The target was a YbhB/YbcL family Raf kinase inhibitor-like protein from Actinomycetes.

Target sequence: MNPPAPGVLLRGIRAGERRSLTHAPELRTDATFRLESPAFAADGPIPLRYAGTGVGDNISPAFAWSAPPAGTRSLVFLIEDVDVPLPRPLIHTIAILDGTRDSLAEDELAPGPTDDDRADVSLIPAGFGRRGYAGPRPLPGHGTHRYGFHLYAVDTPRSALAEAGSWRELRGLIAGHVLAAAHHFGTAERDATPPREKRASR

Starting nanobody (VHH), numbered sequentially along the chain: EVKLVESGGGLVQPGGSLRLSCAASGFIDSIYAMGWYRQTPGKQRDLVADIFKQGITFYGDSVKGRFTISRDNTKNTVYLQMNSLKPEDTAVYYCAAREKPRRRLTYWGQGTQVTVSS

This is the structural model for those sequences.
Amino acid sequence: MNPPAPGVLLRGIRAGERRSLTHAPELRTDATFRLESPAFAADGPIPLRYAGTGVGDNISPAFAWSAPPAGTRSLVFLIEDVDVPLPRPLIHTIAILDGTRDSLAEDELAPGPTDDDRADVSLIPAGFGRRGYAGPRPLPGHGTHRYGFHLYAVDTPRSALAEAGSWRELRGLIAGHVLAAAHHFGTAERDATPPREKRASR
Amino acid sequence: EVKLVESGGGLVQPGGSLRLSCAASGFIDSIYAMGWYRQTPGKQRDLVADIFKQGITFYGDSVKGRFTISRDNTKNTVYLQMNSLKPEDTAVYYCAAREKPRRRLTYWGQGTQVTVSS
Repeated sequence: MNPPAPGVLLRGIRAGERRSLTHAPELRTDATFRLESPAFAADGPIPLRYAGTGVGDNISPAFAWSAPPAGTRSLVFLIEDVDVPLPRPLIHTIAILDGTRDSLAEDELAPGPTDDDRADVSLIPAGFGRRGYAGPRPLPGHGTHRYGFHLYAVDTPRSALAEAGSWRELRGLIAGHVLAAAHHFGTAERDATPPREKRASR
Repeated sequence: EVKLVESGGGLVQPGGSLRLSCAASGFIDSIYAMGWYRQTPGKQRDLVADIFKQGITFYGDSVKGRFTISRDNTKNTVYLQMNSLKPEDTAVYYCAAREKPRRRLTYWGQGTQVTVSS
């Protein structure tokens, strides 16, 4: 009899919604706007195309949003895994966008060297120091993971935020400066069974 | 460069309907969103409705549920169906087309007057 996969054993251990960025006091605001993706429905499964390297193609999904409040100077885009078996959610991606942007194209947050084409986007090191889009790679057998895609309208210009070296530093810079927030959640799950190729026909 | 041609404005009684059209021509390959804005004298242009290339739509709060934006991709034309019109909807309506998200170039039509009056 084989022992259960580690994810099965850890199924009940999750950072949890209470520690999600949606409840962070320094980011809370009464004002909202709308964040939507053509790639997946709110609370729906994230297609494999957008899963992280080794699971999918690590392509960042497209997004569009309604107008943030007047006074918005920059937008902070964050991706978190709220169900990771860690004390706090894992921050997958951090991008600072110019406040006049209304959308992200597919694959626009690709990791790697930044050239001048992305002059209005700054990529900040996220969990494990990764820069750029790091797609879902939930622990196999651990059940459904919720991924929060968050956009914060901030009254601070992108140039003041772009040099942040971590989420901790960025969080300190934007505390008290968030004018509005928008959220779009998706889910991902991986079986505890053999590699994906043996399971692709199911 | 992009040219926008608007049509369909006019005078209508309260509770009535109008349908606005905006056809885009020129170098349109990079247009990712089109929409309608409106302006009353002495005020800034307000968003009425947007439609993105992938079909995502957004509406201004005062028109949500009464107005519908749609797009015919084969003709590069957007439409605004305006139902249950109110005197507060009286304005000049402008078509807008937005090029490439990172460049933020907006092209504007000349505007069409919509008047809602008894």

All structures and binding effects described here were computed, and none was measured.

The first candidate, F52->I/F58->W, produced far weaker predicted binding than the starting design. In the binder's CDR2, F52 had rested against target A64 and D102, and F58 against target R34, E36 and A64–S66. The variant could not be placed reliably. Loss of one ring or enlargement of the other may have spoiled the fit.

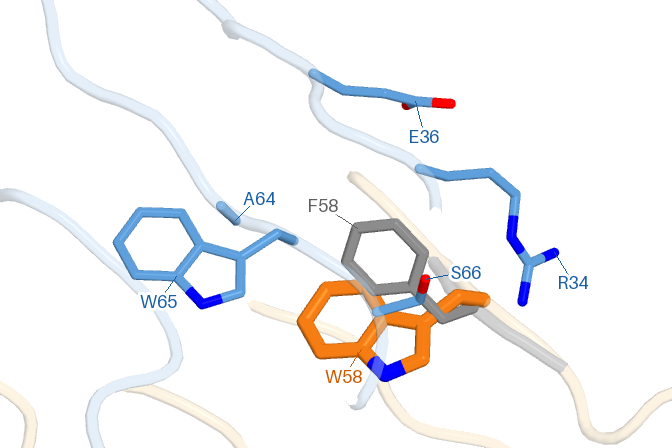
F58->W is overlaid on the earlier pose beside target R34, E36 and A64–S66, with the old side chain gray, the new one orange and target residues blue. Throughout, dashed lines are the polar contacts of just the one model drawn; only those that persist from model to model count as bonds in the text.

I56->Q/R102->Y greatly reduced predicted binding relative to the working design, still the starting sequence. Binder I56 had nestled against target E36–P38 and A64, while R102 in CDR3 had formed a salt bridge with target E108 and a hydrogen bond to the D117 backbone. No dependable complex emerged, and either the added polarity or the missing charge could have been responsible.

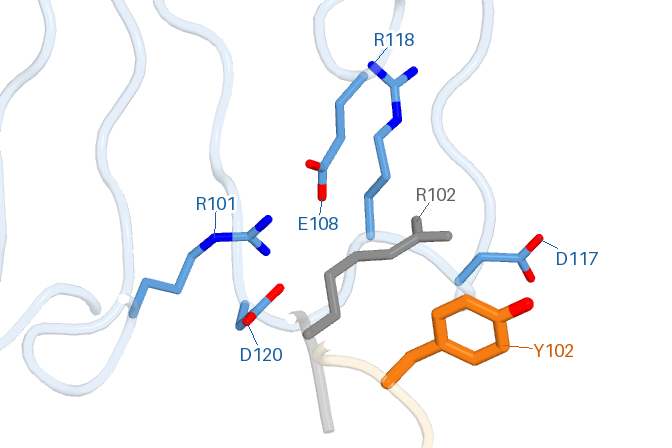
R102->Y is overlaid on the earlier pose near target R101, E108, D117 and D120.

F58->I/R102->Y appeared strongly unfavorable to binding in the model, leaving the binder's orientation uncertain. Besides removing the same arginine, it replaced the flat ring lying across target R34, E36 and A64–S66 with a smaller, branched side chain that probably covered this surface less well.

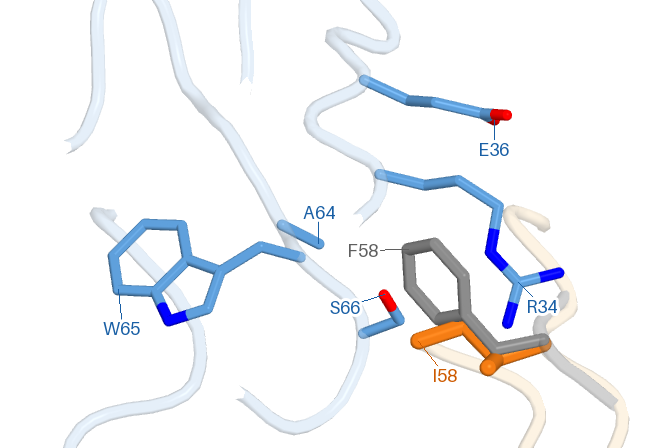
F58->I is superposed on the earlier pose against target R34, E36 and A64–S66.

What I56->V/R104->Y produced was much weaker computed binding. Valine shortened the side chain facing target E36–P38 and A64. Tyrosine replaced an arginine that had hydrogen-bonded to the target T100 backbone and paired with D120. Without a reliable structure or separate substitutions, the two effects could not be distinguished.

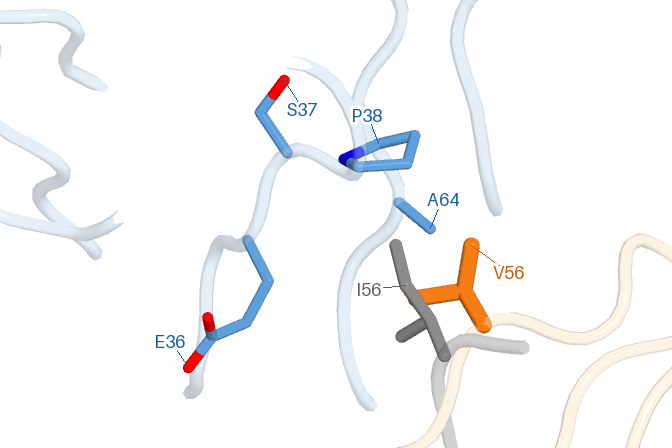
I56->V is shown with target E36, S37, P38 and A64.

The Q54->V/R102->Y candidate did essentially nothing to predicted binding and was not retained. Binder V54 touched target P38 as glutamine had. Binder Y102 gave up target E108 and D117, but hydrogen-bonded to D120 and removed a positive charge near target R101. Elsewhere, binder Y32 shifted from target D102 to S103, and binder P101 gained a backbone hydrogen bond with target D102. This tolerance of tyrosine suggested that I56->Q and F58->I had driven the losses in their respective pairs.

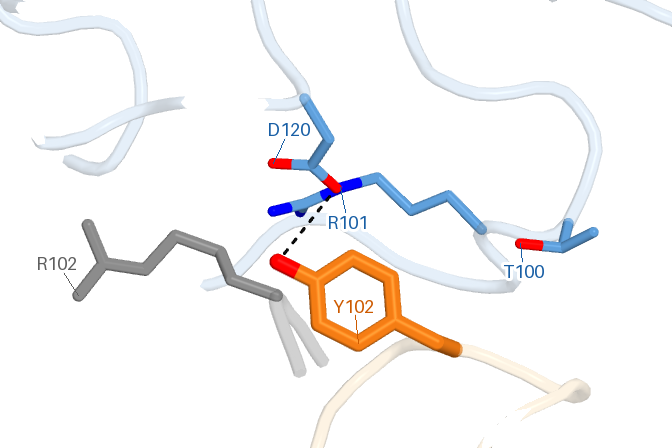
R102->Y is shown near target T100, R101 and D120, with the old binder overlaid on the new pose.

In the working design, F52->Y/Q54->Y/R104->Y seemed highly unfavorable to modelled binding. It added a hydroxyl to the ring against target A64 and D102, introduced bulk beside P38 and removed the charge paired with D120. The binder found no well-defined position, and no single substitution could be blamed.

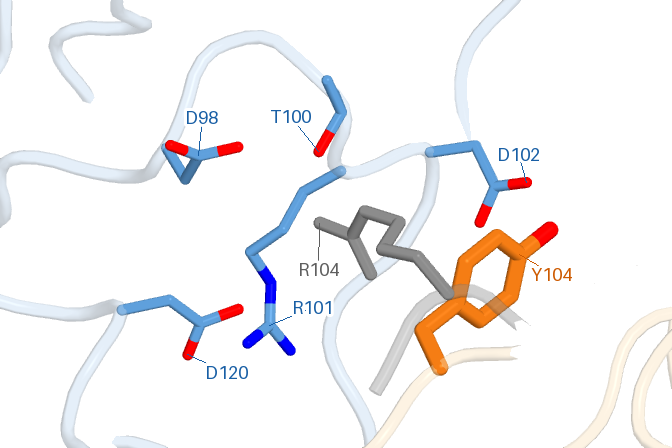
R104->Y is overlaid on the earlier pose among target D98, T100–D102 and D120.

Q54->D/R104->L gave far weaker predicted binding, with no trustworthy placement. Aspartate put a shorter, charged side chain where glutamine had met the nonpolar ring of target P38. Leucine could not reproduce the arginine's polar bonds to target T100 and D120. Either change might have mattered.

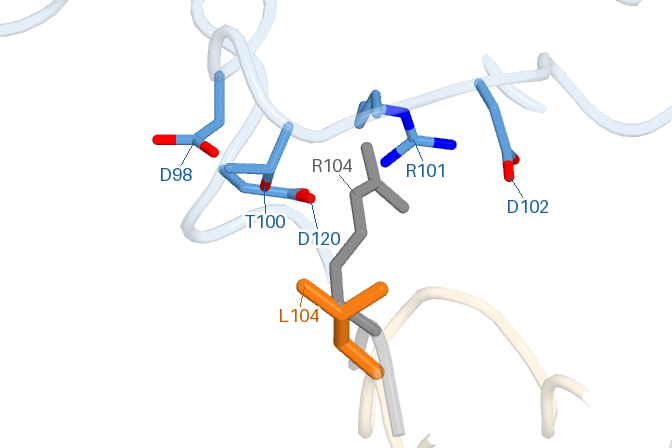
R104->L is superposed on the earlier pose near target D98, T100–D102 and D120.

Y32->N/K100->R/P101->G improved predicted binding and became the working design. In CDR1, Y32 had contacted and hydrogen-bonded to target D102, whereas the smaller N32 hydrogen-bonded to target S103. Binder position 100 made no consistent contact before or after, and G101 lacked proline's glancing contacts. Binder R102 also lost its salt bridge to target E108. The new hydrogen bond or a more flexible CDR3 may have helped, but the contacts did not clearly explain the gain.

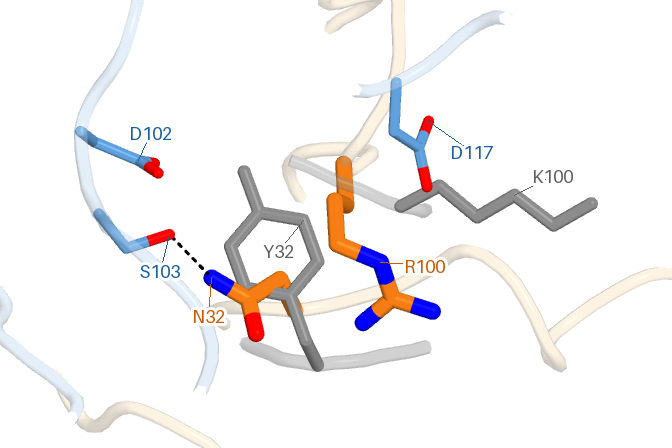
Y32->N and K100->R are shown with target D102, S103 and D117.

R104->L/L105->P appeared favorable to computed binding and was carried forward. Binder R104 had lain against target T100 and the like-charged R101 while pairing with D120. L104 made no persistent contact, nor did either residue at binder position 105. Binder R103, however, gained hydrogen bonds to the target backbone at W65 and S66 and contact with A67. Because proline restricts backbone geometry, the pair plausibly reshaped CDR3 and turned this arginine toward the target.

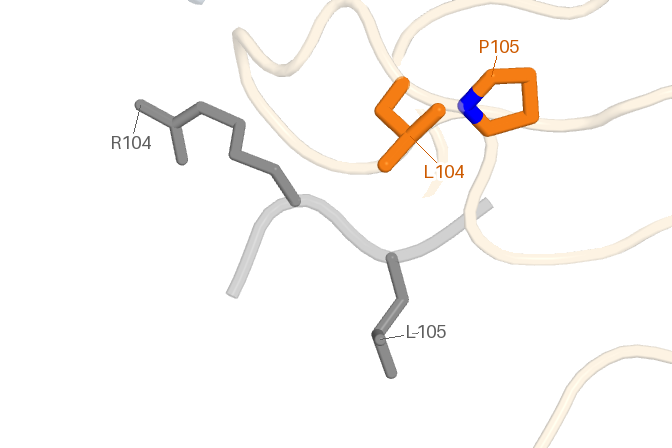
R104->L/L105->P is shown with the old binder overlaid on the new pose and no target residue near enough to draw.

Q54->E/T106->A produced tighter predicted binding, and both substitutions were kept. Binder E54 leaned on target P38 like the similarly sized glutamine, and neither threonine nor alanine at binder position 106 engaged the target consistently. The contacts left the improvement unexplained.

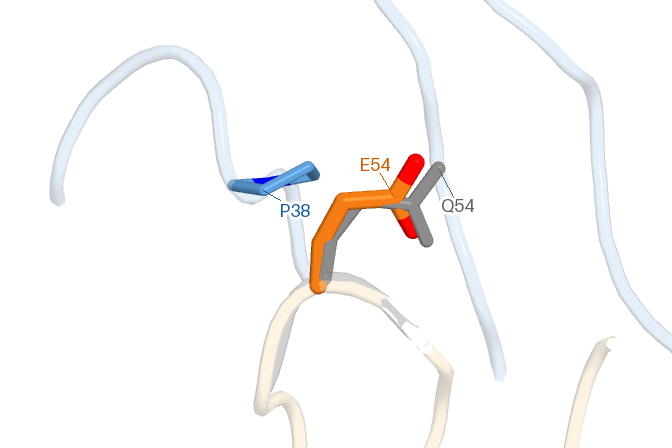
Q54->E is shown beside target P38.

The I56->R/R100->E candidate sharply reduced modelled binding relative to the working design and could not be positioned with confidence. A long, charged arginine probably fitted poorly where isoleucine had met target E36–P38 and A64, despite the acidic E36. Binder R100 had only grazed target A105, although reversing its charge may also have contributed.

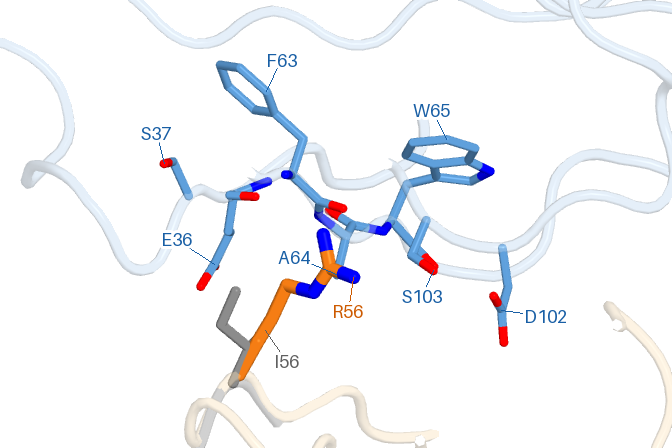
I56->R is overlaid on the earlier pose among target residues including E36, S37, A64 and D102.

A33->V/E54->D seemed very unfavorable to predicted binding, and the complex was poorly defined. Binder A33 had just brushed target D102, so valine may have crowded it, while aspartate shortened the side chain reaching target P38. Both candidates with binder D54 had now fared badly, though neither isolated it.

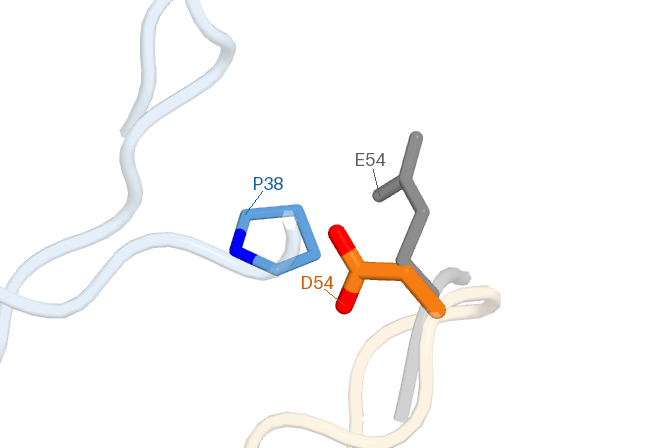
E54->D is shown next to target P38.

What F52->V/R103->Y produced was far weaker computed binding, without a credible arrangement of the chains. Valine removed the ring against target A64 and D102. Binder R103 had lain along target A67, P68 and D102, and tyrosine's single hydroxyl was unlikely to replace its hydrogen bonds to the W65 and S66 backbone.

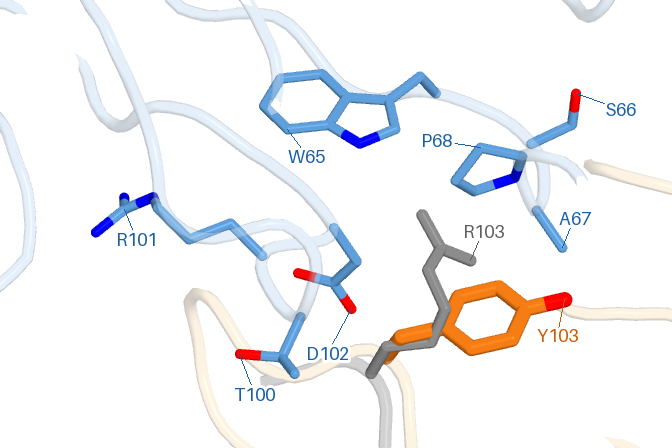
R103->Y is superposed on the earlier pose beside target W65–P68 and T100–D102.

E54->Q/L104->R left predicted binding essentially unchanged, and the working design stood. Binder Q54 still touched target P38, and the restored R104, like leucine, made no lasting contact. Unless these reversions offset each other, the earlier gains probably owed more to their companion substitutions, L105->P and T106->A.

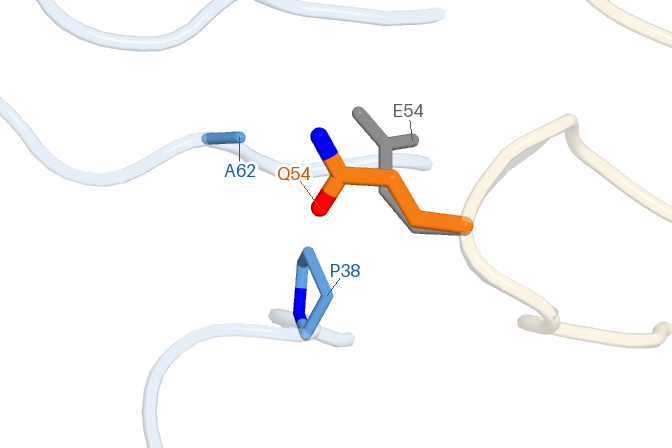
E54->Q is shown with target P38 and A62.

R98->K/G101->R appeared strongly unfavorable to modelled binding. Binder K98 preserved arginine's salt bridge to target D102. Binder G101 had by then acquired a backbone hydrogen bond with that aspartate, whereas the incoming arginine paired with target E108 and pressed against the like-charged target R101. Binder R103 lost its hydrogen bonds to target W65 and S66, bonding instead to the target backbone at G99 and R101. Repulsion and loop rearrangement may therefore have outweighed the added salt bridge.

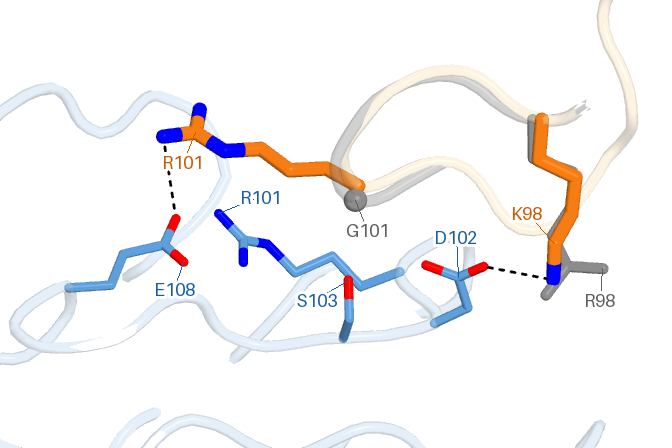
R98->K/G101->R is shown with target R101, D102, S103 and E108.

The best design overall carried Y32->N/Q54->E/K100->R/P101->G/R104->L/L105->P/T106->A. Its interface was modelled with confidence, and its predicted binding was far better than that of the starting nanobody.

Final sequence: EVKLVESGGGLVQPGGSLRLSCAASGFIDSINAMGWYRQTPGKQRDLVADIFKEGITFYGDSVKGRFTISRDNTKNTVYLQMNSLKPEDTAVYYCAARERGRRLPAYWGQGTQVTVSS

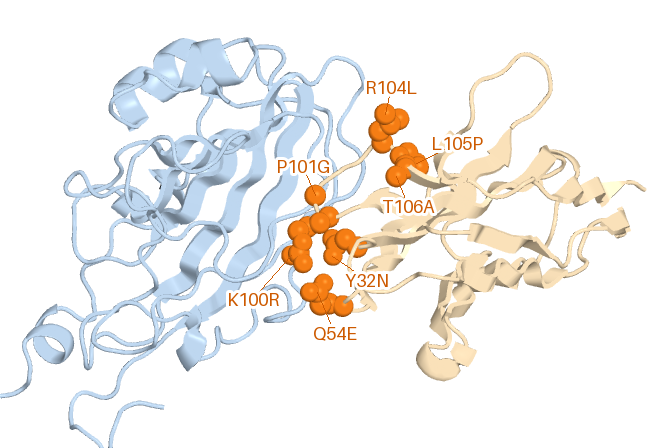
The whole final complex is shown with the target pale blue, the binder pale orange and side chains differing from the start as orange spheres.

Against this target, the predictions favored a hydrophobic CDR2 face, with phenylalanines at binder positions 52 and 58 and isoleucine at 56 covering target R34, E36–P38, A64–S66 and D102. Binder position 54, beside target P38, accommodated glutamate, glutamine or valine. The favored polar contacts joined binder N32 to target S103, binder R98 and the G101 backbone to target D102, and binder R103 to the target backbone at W65, S66 and T100. Binder P105 and A106 may have helped indirectly through the shape of CDR3, while the arginines at 102 and 104 were replaceable in some settings. Although substitutions were always tested in combination, the predictions argued against replacing binder F52, I56, F58 or R103, placing aspartate at 54 or tyrosine at 104, and introducing a bulky positive side chain at 101.